A phenylalanine, lying on a strand between a proline-rich loop and an aspartate, was the landmark of the site studied on a fimbrial biogenesis chaperone from Salmonella enterica. The binder was an antibody Fv, with residues numbered sequentially along its heavy (HC) and light (LC) chains. No experiments were involved: all structures and effects on binding were computed predictions.

Target sequence (possibly a single domain): MDVADKVSWSVSGKTITATNPTPFYMNTSQASFNGKKLKMDKSYIPPFSDEKYPLPGNEIKGTVTWSVIGDYGETREKTFSVK

Starting Fv: VH: QVQLVQSGAEVKKPGASVKLSCKASGYTFTDYLIHWVRQAPGQSLEWLGWINPGAGGAQYSQKFQDRVTITRDTSARTSYMELSSLRSGDTAVYFCARADYKRRKPILDYWGKGTLVTVSS VL: DIQMTQSPDSLAVSLGERATINCKSSQSLYLPGKKNALLAWYQQKPGQPPKVLIYWTSKRASGVPDRFSASGSGTDFTLTISSLQAADVAVYYCHQQLSVPETFGQGTKVEIK

Folding the sequences together gives this model.
Amino acid sequence: MDVADKVSWSVSGKTITATNPTPFYMNTSQASFNGKKLKMDKSYIPPFSDEKYPLPGNEIKGTVTWSVIGDYGETREKTFSVK
Amino acid sequence: QVQLVQSGAEVKKPGASVKLSCKASGYTFTDYLIHWVRQAPGQSLEWLGWINPGAGGAQYSQKFQDRVTITRDTSARTSYMELSSLRSGDTAVYFCARADYKRRKPILDYWGKGTLVTVSS
Amino acid sequence: DIQMTQSPDSLAVSLGERATINCKSSQSLYLPGKKNALLAWYQQKPGQPPKVLIYWTSKRASGVPDRFSASGSGTDFTLTISSLQAADVAVYYCHQQLSVPETFGQGTKVEIK
């Protein structure tokens, strides 16, 4: 069971937001929405918080693909469907 | 004073949909998750999902993901839960509850009184 | 899904005596680097919504009397009422928030003997 699965992504207006309801930092190497990279000023999503990024392009539905960095430097790819 | 005021009881036939409301007051609506949890008569609590009212993002129990939609209206400080394709097993009291996750207390600290939904043929 | 199994299903205890409720998860709730699991206990009286008693395995919520205590780790968790009072007659639920879906135990009904 991977706690990164608790992260939810959503689009509102011109913003795409990650919600992290867990006690862990989600260390991220990259994220994209429908193949377009997010501009990420931080390489992490803090515990018990949400992080906002500019929406890339005009689509409001689609798939987020993001890379979580584990404690030993390993990368896990996660996807989330924004309805 | 924190309050979650839920809509009134509903009686529905199998196959119908129901949309329940949960109006929040006494706190900053967008700073807390709203969870939806149901309880069939004489049974345990069953988690349906949560919404982040600030961001609009939600997460659902996979059991319900095809039939449940949780939404919010930030100007009305109200969360909604819609359950479609109702069946007799959906008869339950449906609660909303807030979670103070940003203060590292991800507990359901205030609950609405619940809305009874009865599904009968 | 992580199943939460409580024992016993019901419990009758004399006023002033100790009540002990156990909760077991089907998978470990261990959180690396954290002292406690995301495990909470709720009290529910008839016709009322649940009320939180304990969060983070062992922390009492505001206004909860100190006769309520809780502990546990991994898969095994315990709620204790050190001296049962009439106001403690209720159903008690454990709740885990580690996974999707979040899950509750089946409940333990506590009654006066």

In the starting model, target Phe48 was surrounded by HC Tyr101, Arg104 and Pro106 and LC Trp56, while nearby target Asp50 paired with HC Asn52, Tyr101 and Lys102. CDR-H2 lay along the target strand bearing Ser8 and Ser10, CDR-L1 covered target Pro23 and Phe24, and CDR-L3 met the target's N-terminal segment around Lys6.

The first mutant combined LC Q97L and P101S in CDR-L3 and was far superior to the starting design by the score. Leu97 kept the backbone hydrogen bond that Gln97 had made to target Lys6, and position 101 had no stable target contact before or after. Nearby, HC Gln59 gained a hydrogen bond to the backbone of target Val7, and LC Val100 began to pack against target Asp5. The loop may have settled more favorably, although neither swap could be credited alone. Both were carried forward.

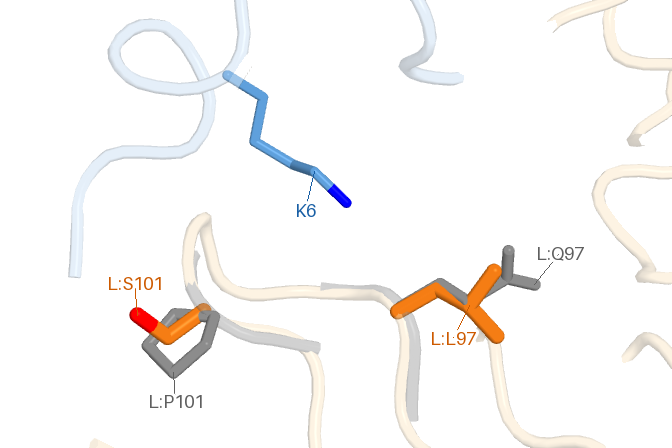
LC Q97L and P101S near target Lys6, with old side chains in gray, new ones in orange and target residues in blue. Each close-up shows one of several predicted models, with close polar atoms joined by dashes; the text follows the consensus of the predictions, so the two can differ.

HC N52Q, in CDR-H2, gave a mutant that scored as inferior to the best design so far. Asn52 had hydrogen-bonded to both target Thr19 and Asp50. Glutamine touched both but bonded only to Asp50, suggesting that one extra methylene left the amide poorly placed to bridge them.

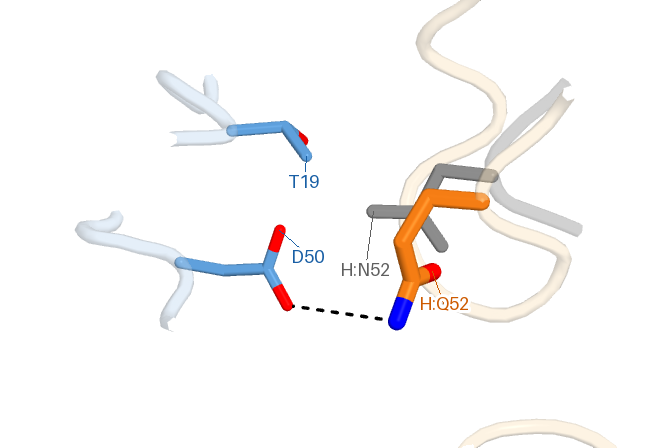
HC N52Q with target Thr19 and Asp50.

Introducing HC W50Y, A55Y, A58N and Q59V together, all in CDR-H2, made the design far inferior by the score. Trp50 had rested on target Ser8, Thr19 and Pro21, the backbones of Ala55 and Ala58 had bonded to target Ser10 and Ser8, and Gln59 had bonded to the target backbone from Asp5 to Val7. The mutant could not be placed reliably on the target. Valine cannot make side-chain hydrogen bonds, and larger residues may have crowded the strand, but the individual effects were not separated.

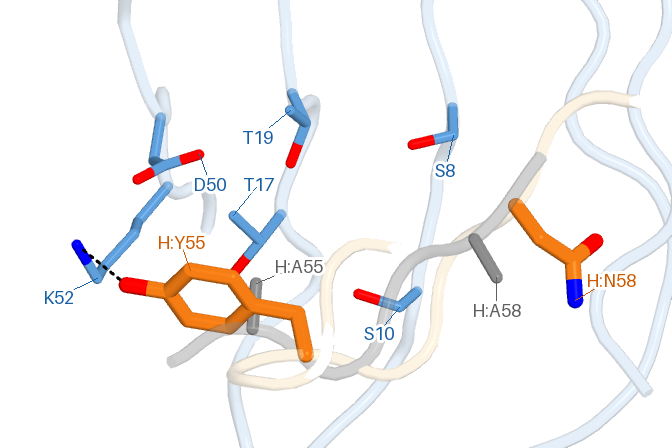
HC A55Y and A58N with target Ser8, Ser10, Thr17, Thr19, Asp50 and Lys52.

With LC K34F in CDR-L1, the score showed an inferior design. Lys34 had packed against target Pro23 and Phe24 while hydrogen-bonding to the Pro23 backbone. Phenylalanine preserved the packing but lacked a donor, and a new bond from HC Tyr101 to the target Asp50 backbone evidently did not compensate. Even this hydrophobic patch appeared to favor a side chain with a polar tip.

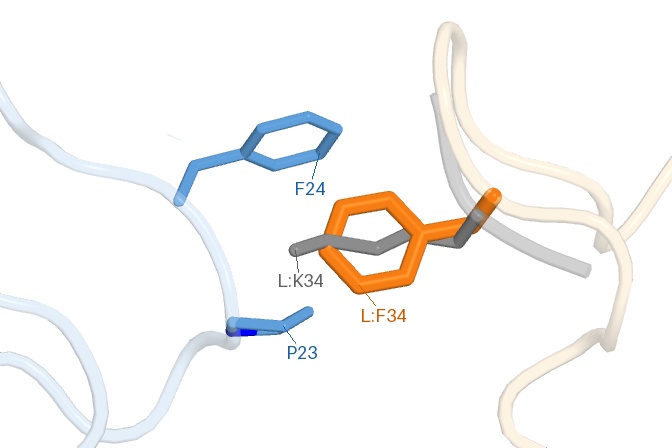
LC K34F with target Pro23 and Phe24.

The single CDR-H2 swap HC Q59R proved far inferior to the best design so far. Glutamine had packed on target Ser8 and bonded to the backbone of target Asp5, Lys6 and Val7, whereas arginine yielded no dependable model of the complex. An amide can both donate and accept hydrogen bonds. Arginine only donates, is longer, and would have brought positive charge near target Lys6, any of which might have contributed.

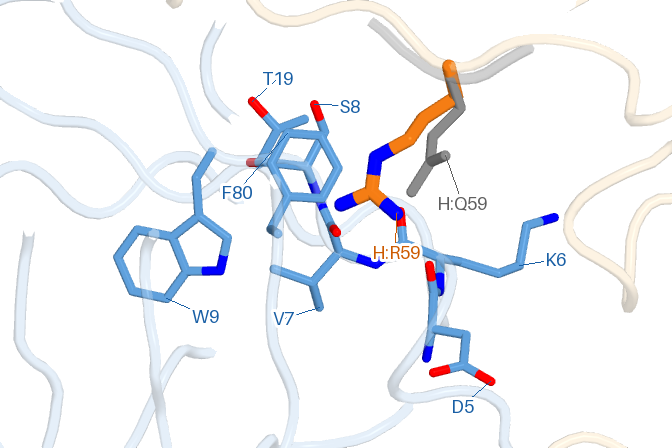
HC Q59R, overlaid on the earlier design's pose, with target Asp5 through Trp9, Thr19 and Phe80.

LC E102G, in CDR-L3, was judged far inferior by the score. It removed the carboxylate that formed a salt bridge with target Lys6, and the binding arrangement became uncertain. That charge pair probably anchored this end of the interface, though glycine could also have loosened the loop.

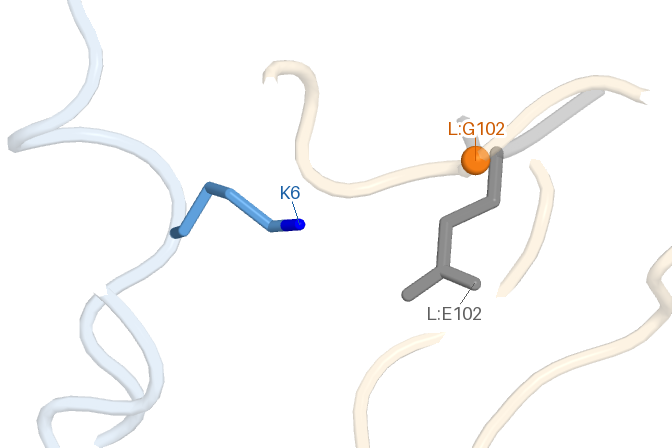
LC E102G, overlaid on the earlier design's pose, with target Lys6.

A mutant carrying HC N52Y and Y101F with LC L97P and V100S was inferior by the score. Tyr52 packed on target Thr19 but made neither of the asparagine's hydrogen bonds. Phe101 stayed against target Phe48 and Ser49 and also touched Thr19, Asn20 and Pro21, but had no hydroxyl for Asp50. The two LC positions kept their contacts. Elsewhere, HC Tyr60 and Gln65 reached target Lys83, while HC Trp50, HC Pro106 and LC Lys34 lost some packing. The missing bonds to Thr19 and Asp50 were a plausible cause, although no swap was isolated.

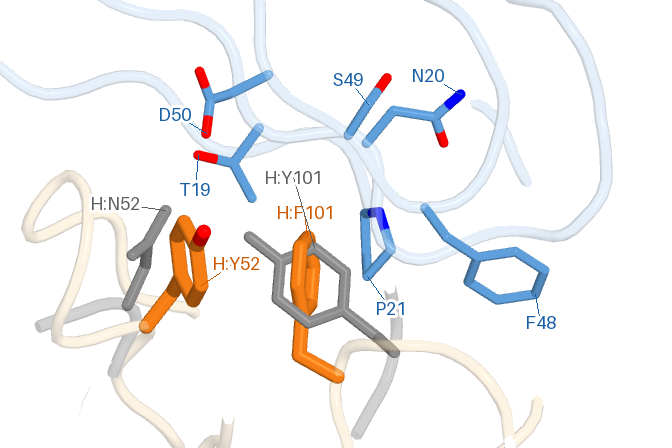
HC Y101F and N52Y with target Thr19, Asn20, Pro21, Phe48, Ser49 and Asp50.

Pairing HC N52D with HC A99E produced a far inferior score, and no trustworthy complex was obtained. Aspartate replaced the amide that had bonded to target Thr19 and Asp50 with a carboxylate likely to repel Asp50. Ala99, at the base of CDR-H3, had no lasting target contact, but a charge there might also have disturbed the loop.

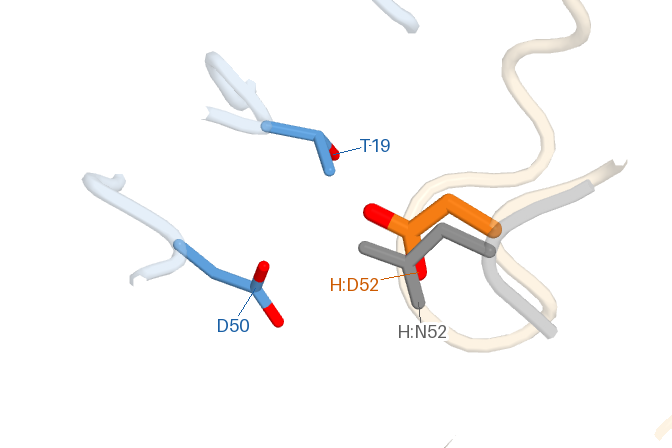
HC N52D, overlaid on the earlier design's pose, with target Thr19 and Asp50.

HC I107G, in CDR-H3, was superior by the score and became part of the best design so far. Neither isoleucine nor glycine touched the target consistently, so contacts did not explain the gain. Removing a β-branched side chain may have let the loop adopt its bound shape more easily.

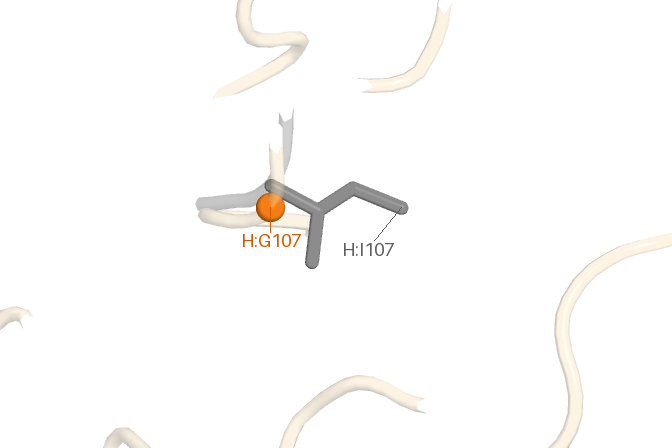
HC I107G, with no target residue near enough to be drawn.

The combination of HC N52S and K102R with LC Y30S and L31I scored as inferior to the updated design. Ser52 retained a hydrogen bond to target Asp50 but not to Thr19. Arg102, despite its charge, did not maintain the lysine's salt bridge with Asp50. In CDR-L1, Ile31 packed on target Phe24 as leucine had, and position 30 remained out of contact, but LC Lys34 lost its hold on target Pro23. These conservative-looking swaps thus gave up several polar contacts, which together may have accounted for the decline.

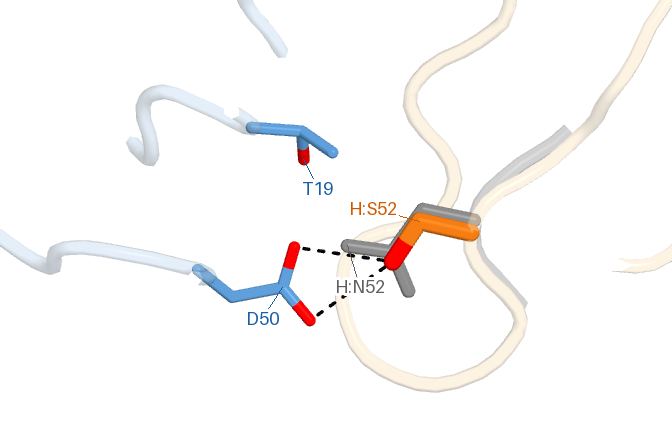
HC N52S with target Thr19 and Asp50.

When HC G57L and R104S were combined with LC L98I and V100T, the mutant was far inferior by the score and had no well-defined binding position. Gly57 had made a backbone hydrogen bond to target Ser10, Arg104 had lain against target Phe48, and the two LC residues had covered target Val3, Asp5 and Lys6. Leucine may not have fitted so near the strand, and serine offered Phe48 much less surface, but the cause could not be assigned.

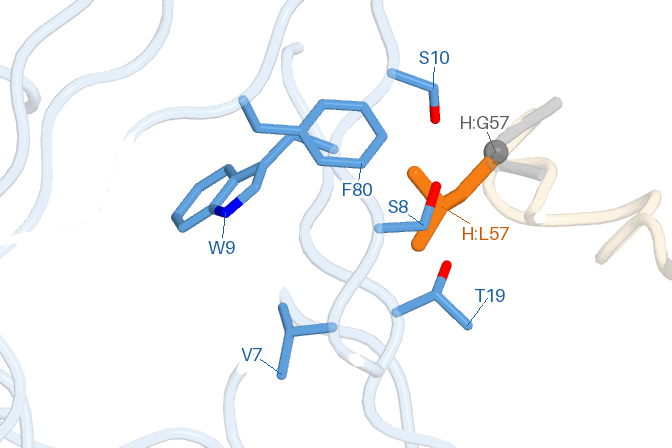
HC G57L, overlaid on the earlier design's pose, with target Val7 through Ser10, Thr19 and Phe80.

By the score, HC Y101Q in CDR-H3 was far inferior to the best design so far. Tyrosine had packed on target Pro21, Phe48 and Ser49 and hydrogen-bonded to Asp50. Glutamine only grazed target Thr19, Phe48, Ser49 and Asp50, and the neighboring salt bridge from HC Lys102 to Asp50 disappeared. The ring therefore seemed both to fill this surface and to help position the lysine, which a flexible polar side chain could not do.

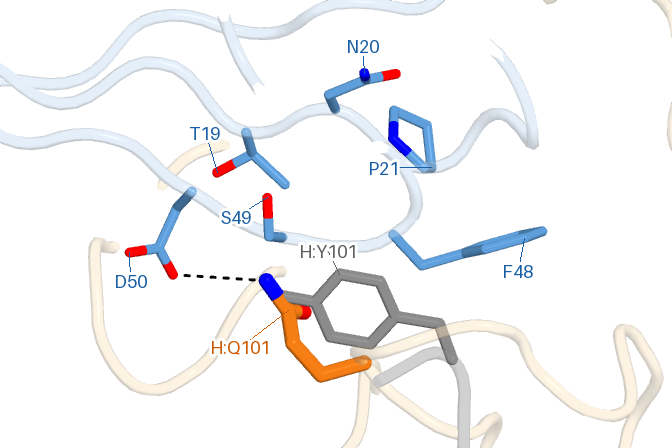
HC Y101Q with target Thr19, Asn20, Pro21, Phe48, Ser49 and Asp50.

HC A99L, R103G and L108F in CDR-H3, together with LC N36D in CDR-L1, gave a design superior by the score, and all four were retained. None of these positions had a persistent target contact before or after, and HC Tyr101 even lost its packing on target Pro21. The contacts therefore offered no explanation. The larger hydrophobic residues may have braced the base of CDR-H3, but the benefit could only be attributed to the set.

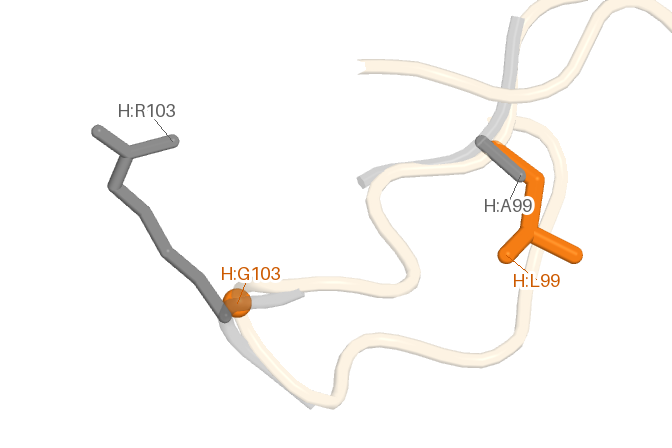
HC A99L and R103G, with no target residue near enough to be drawn.

LC K34R with LC S99T turned out inferior to the new best design by the score. In CDR-L3, Thr99 kept the serine's packing on target Met1 and added a backbone hydrogen bond to target Lys6. In CDR-L1, Arg34 lost the lysine's contacts with target Pro23 and Phe24, although LC Pro32 now touched Phe24. As with phenylalanine at position 34, the bond to the Pro23 backbone was absent, making its loss a likely contributor.

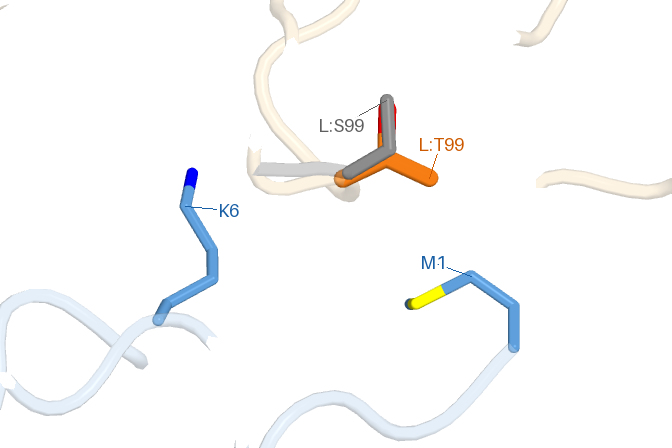
LC S99T with target Met1 and Lys6.

The CDR-H2 swap HC A55S led to an inferior score. Serine preserved the alanine's backbone bond to target Ser10 and its packing on Thr17, and added hydrogen bonds to target Ser10 and Thr19. The contact pattern did not account for this result. Possibly the new bonds failed to repay the cost of stripping water from the hydroxyl.

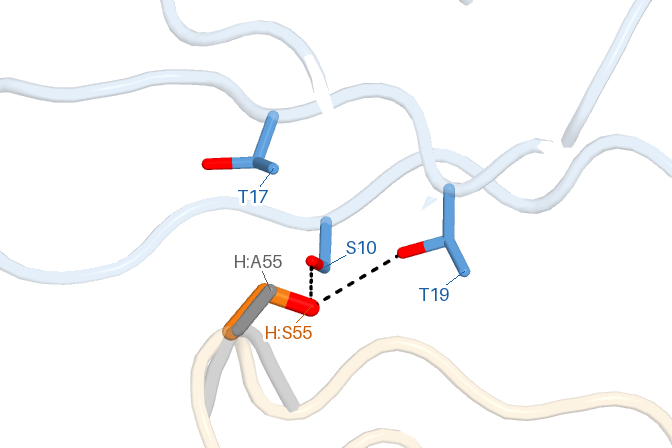
HC A55S with target Ser10, Thr17 and Thr19.

The best design overall carried HC A99L, R103G, I107G and L108F and LC N36D, Q97L and P101S. It was far superior to the start by the score, and its interface was predicted with confidence.

Final Fv: VH: QVQLVQSGAEVKKPGASVKLSCKASGYTFTDYLIHWVRQAPGQSLEWLGWINPGAGGAQYSQKFQDRVTITRDTSARTSYMELSSLRSGDTAVYFCARLDYKGRKPGFDYWGKGTLVTVSS VL: DIQMTQSPDSLAVSLGERATINCKSSQSLYLPGKKDALLAWYQQKPGQPPKVLIYWTSKRASGVPDRFSASGSGTDFTLTISSLQAADVAVYYCHQLLSVSETFGQGTKVEIK

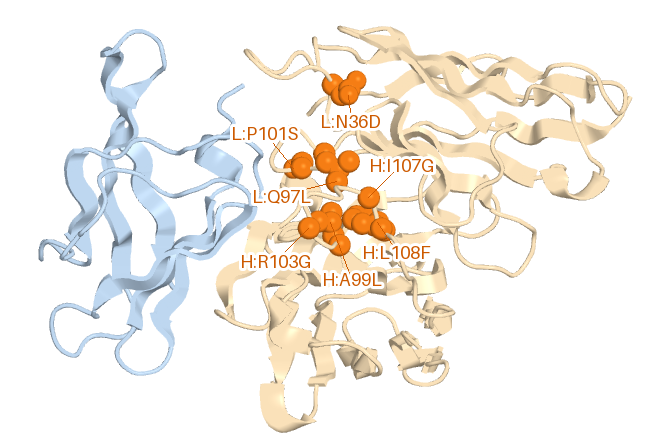
The whole final complex, with the target in pale blue, the binder in pale orange and side chains differing from the start as orange spheres.

Overall, the predictions favored a binder that served both charged residues of the site. Around target Asp50 and Phe48, this meant tyrosine at HC 101 for packing and hydrogen bonding, lysine at HC 102 for the salt bridge, and the short, neutral amide of HC Asn52 to link Asp50 with Thr19. At the N-terminal end, it meant an acidic residue at LC 102 for target Lys6 and glutamine at HC 59 for the adjacent backbone. Lysine at LC 34 suited target Pro23 and Phe24, while the best design kept HC Trp50 and small residues at HC 55, 57 and 58 along the target strand.

Mutants that put bulk against that strand, an acid beside Asp50 or arginine in place of the contacting lysines were disfavored, though these swaps came with others, and extra hydrogen bonds alone did not ensure a gain. The predicted improvements came from loop positions whose side chains made no stable target contact, so the models favored preserving the contacting side chains and adjusting the residues around them.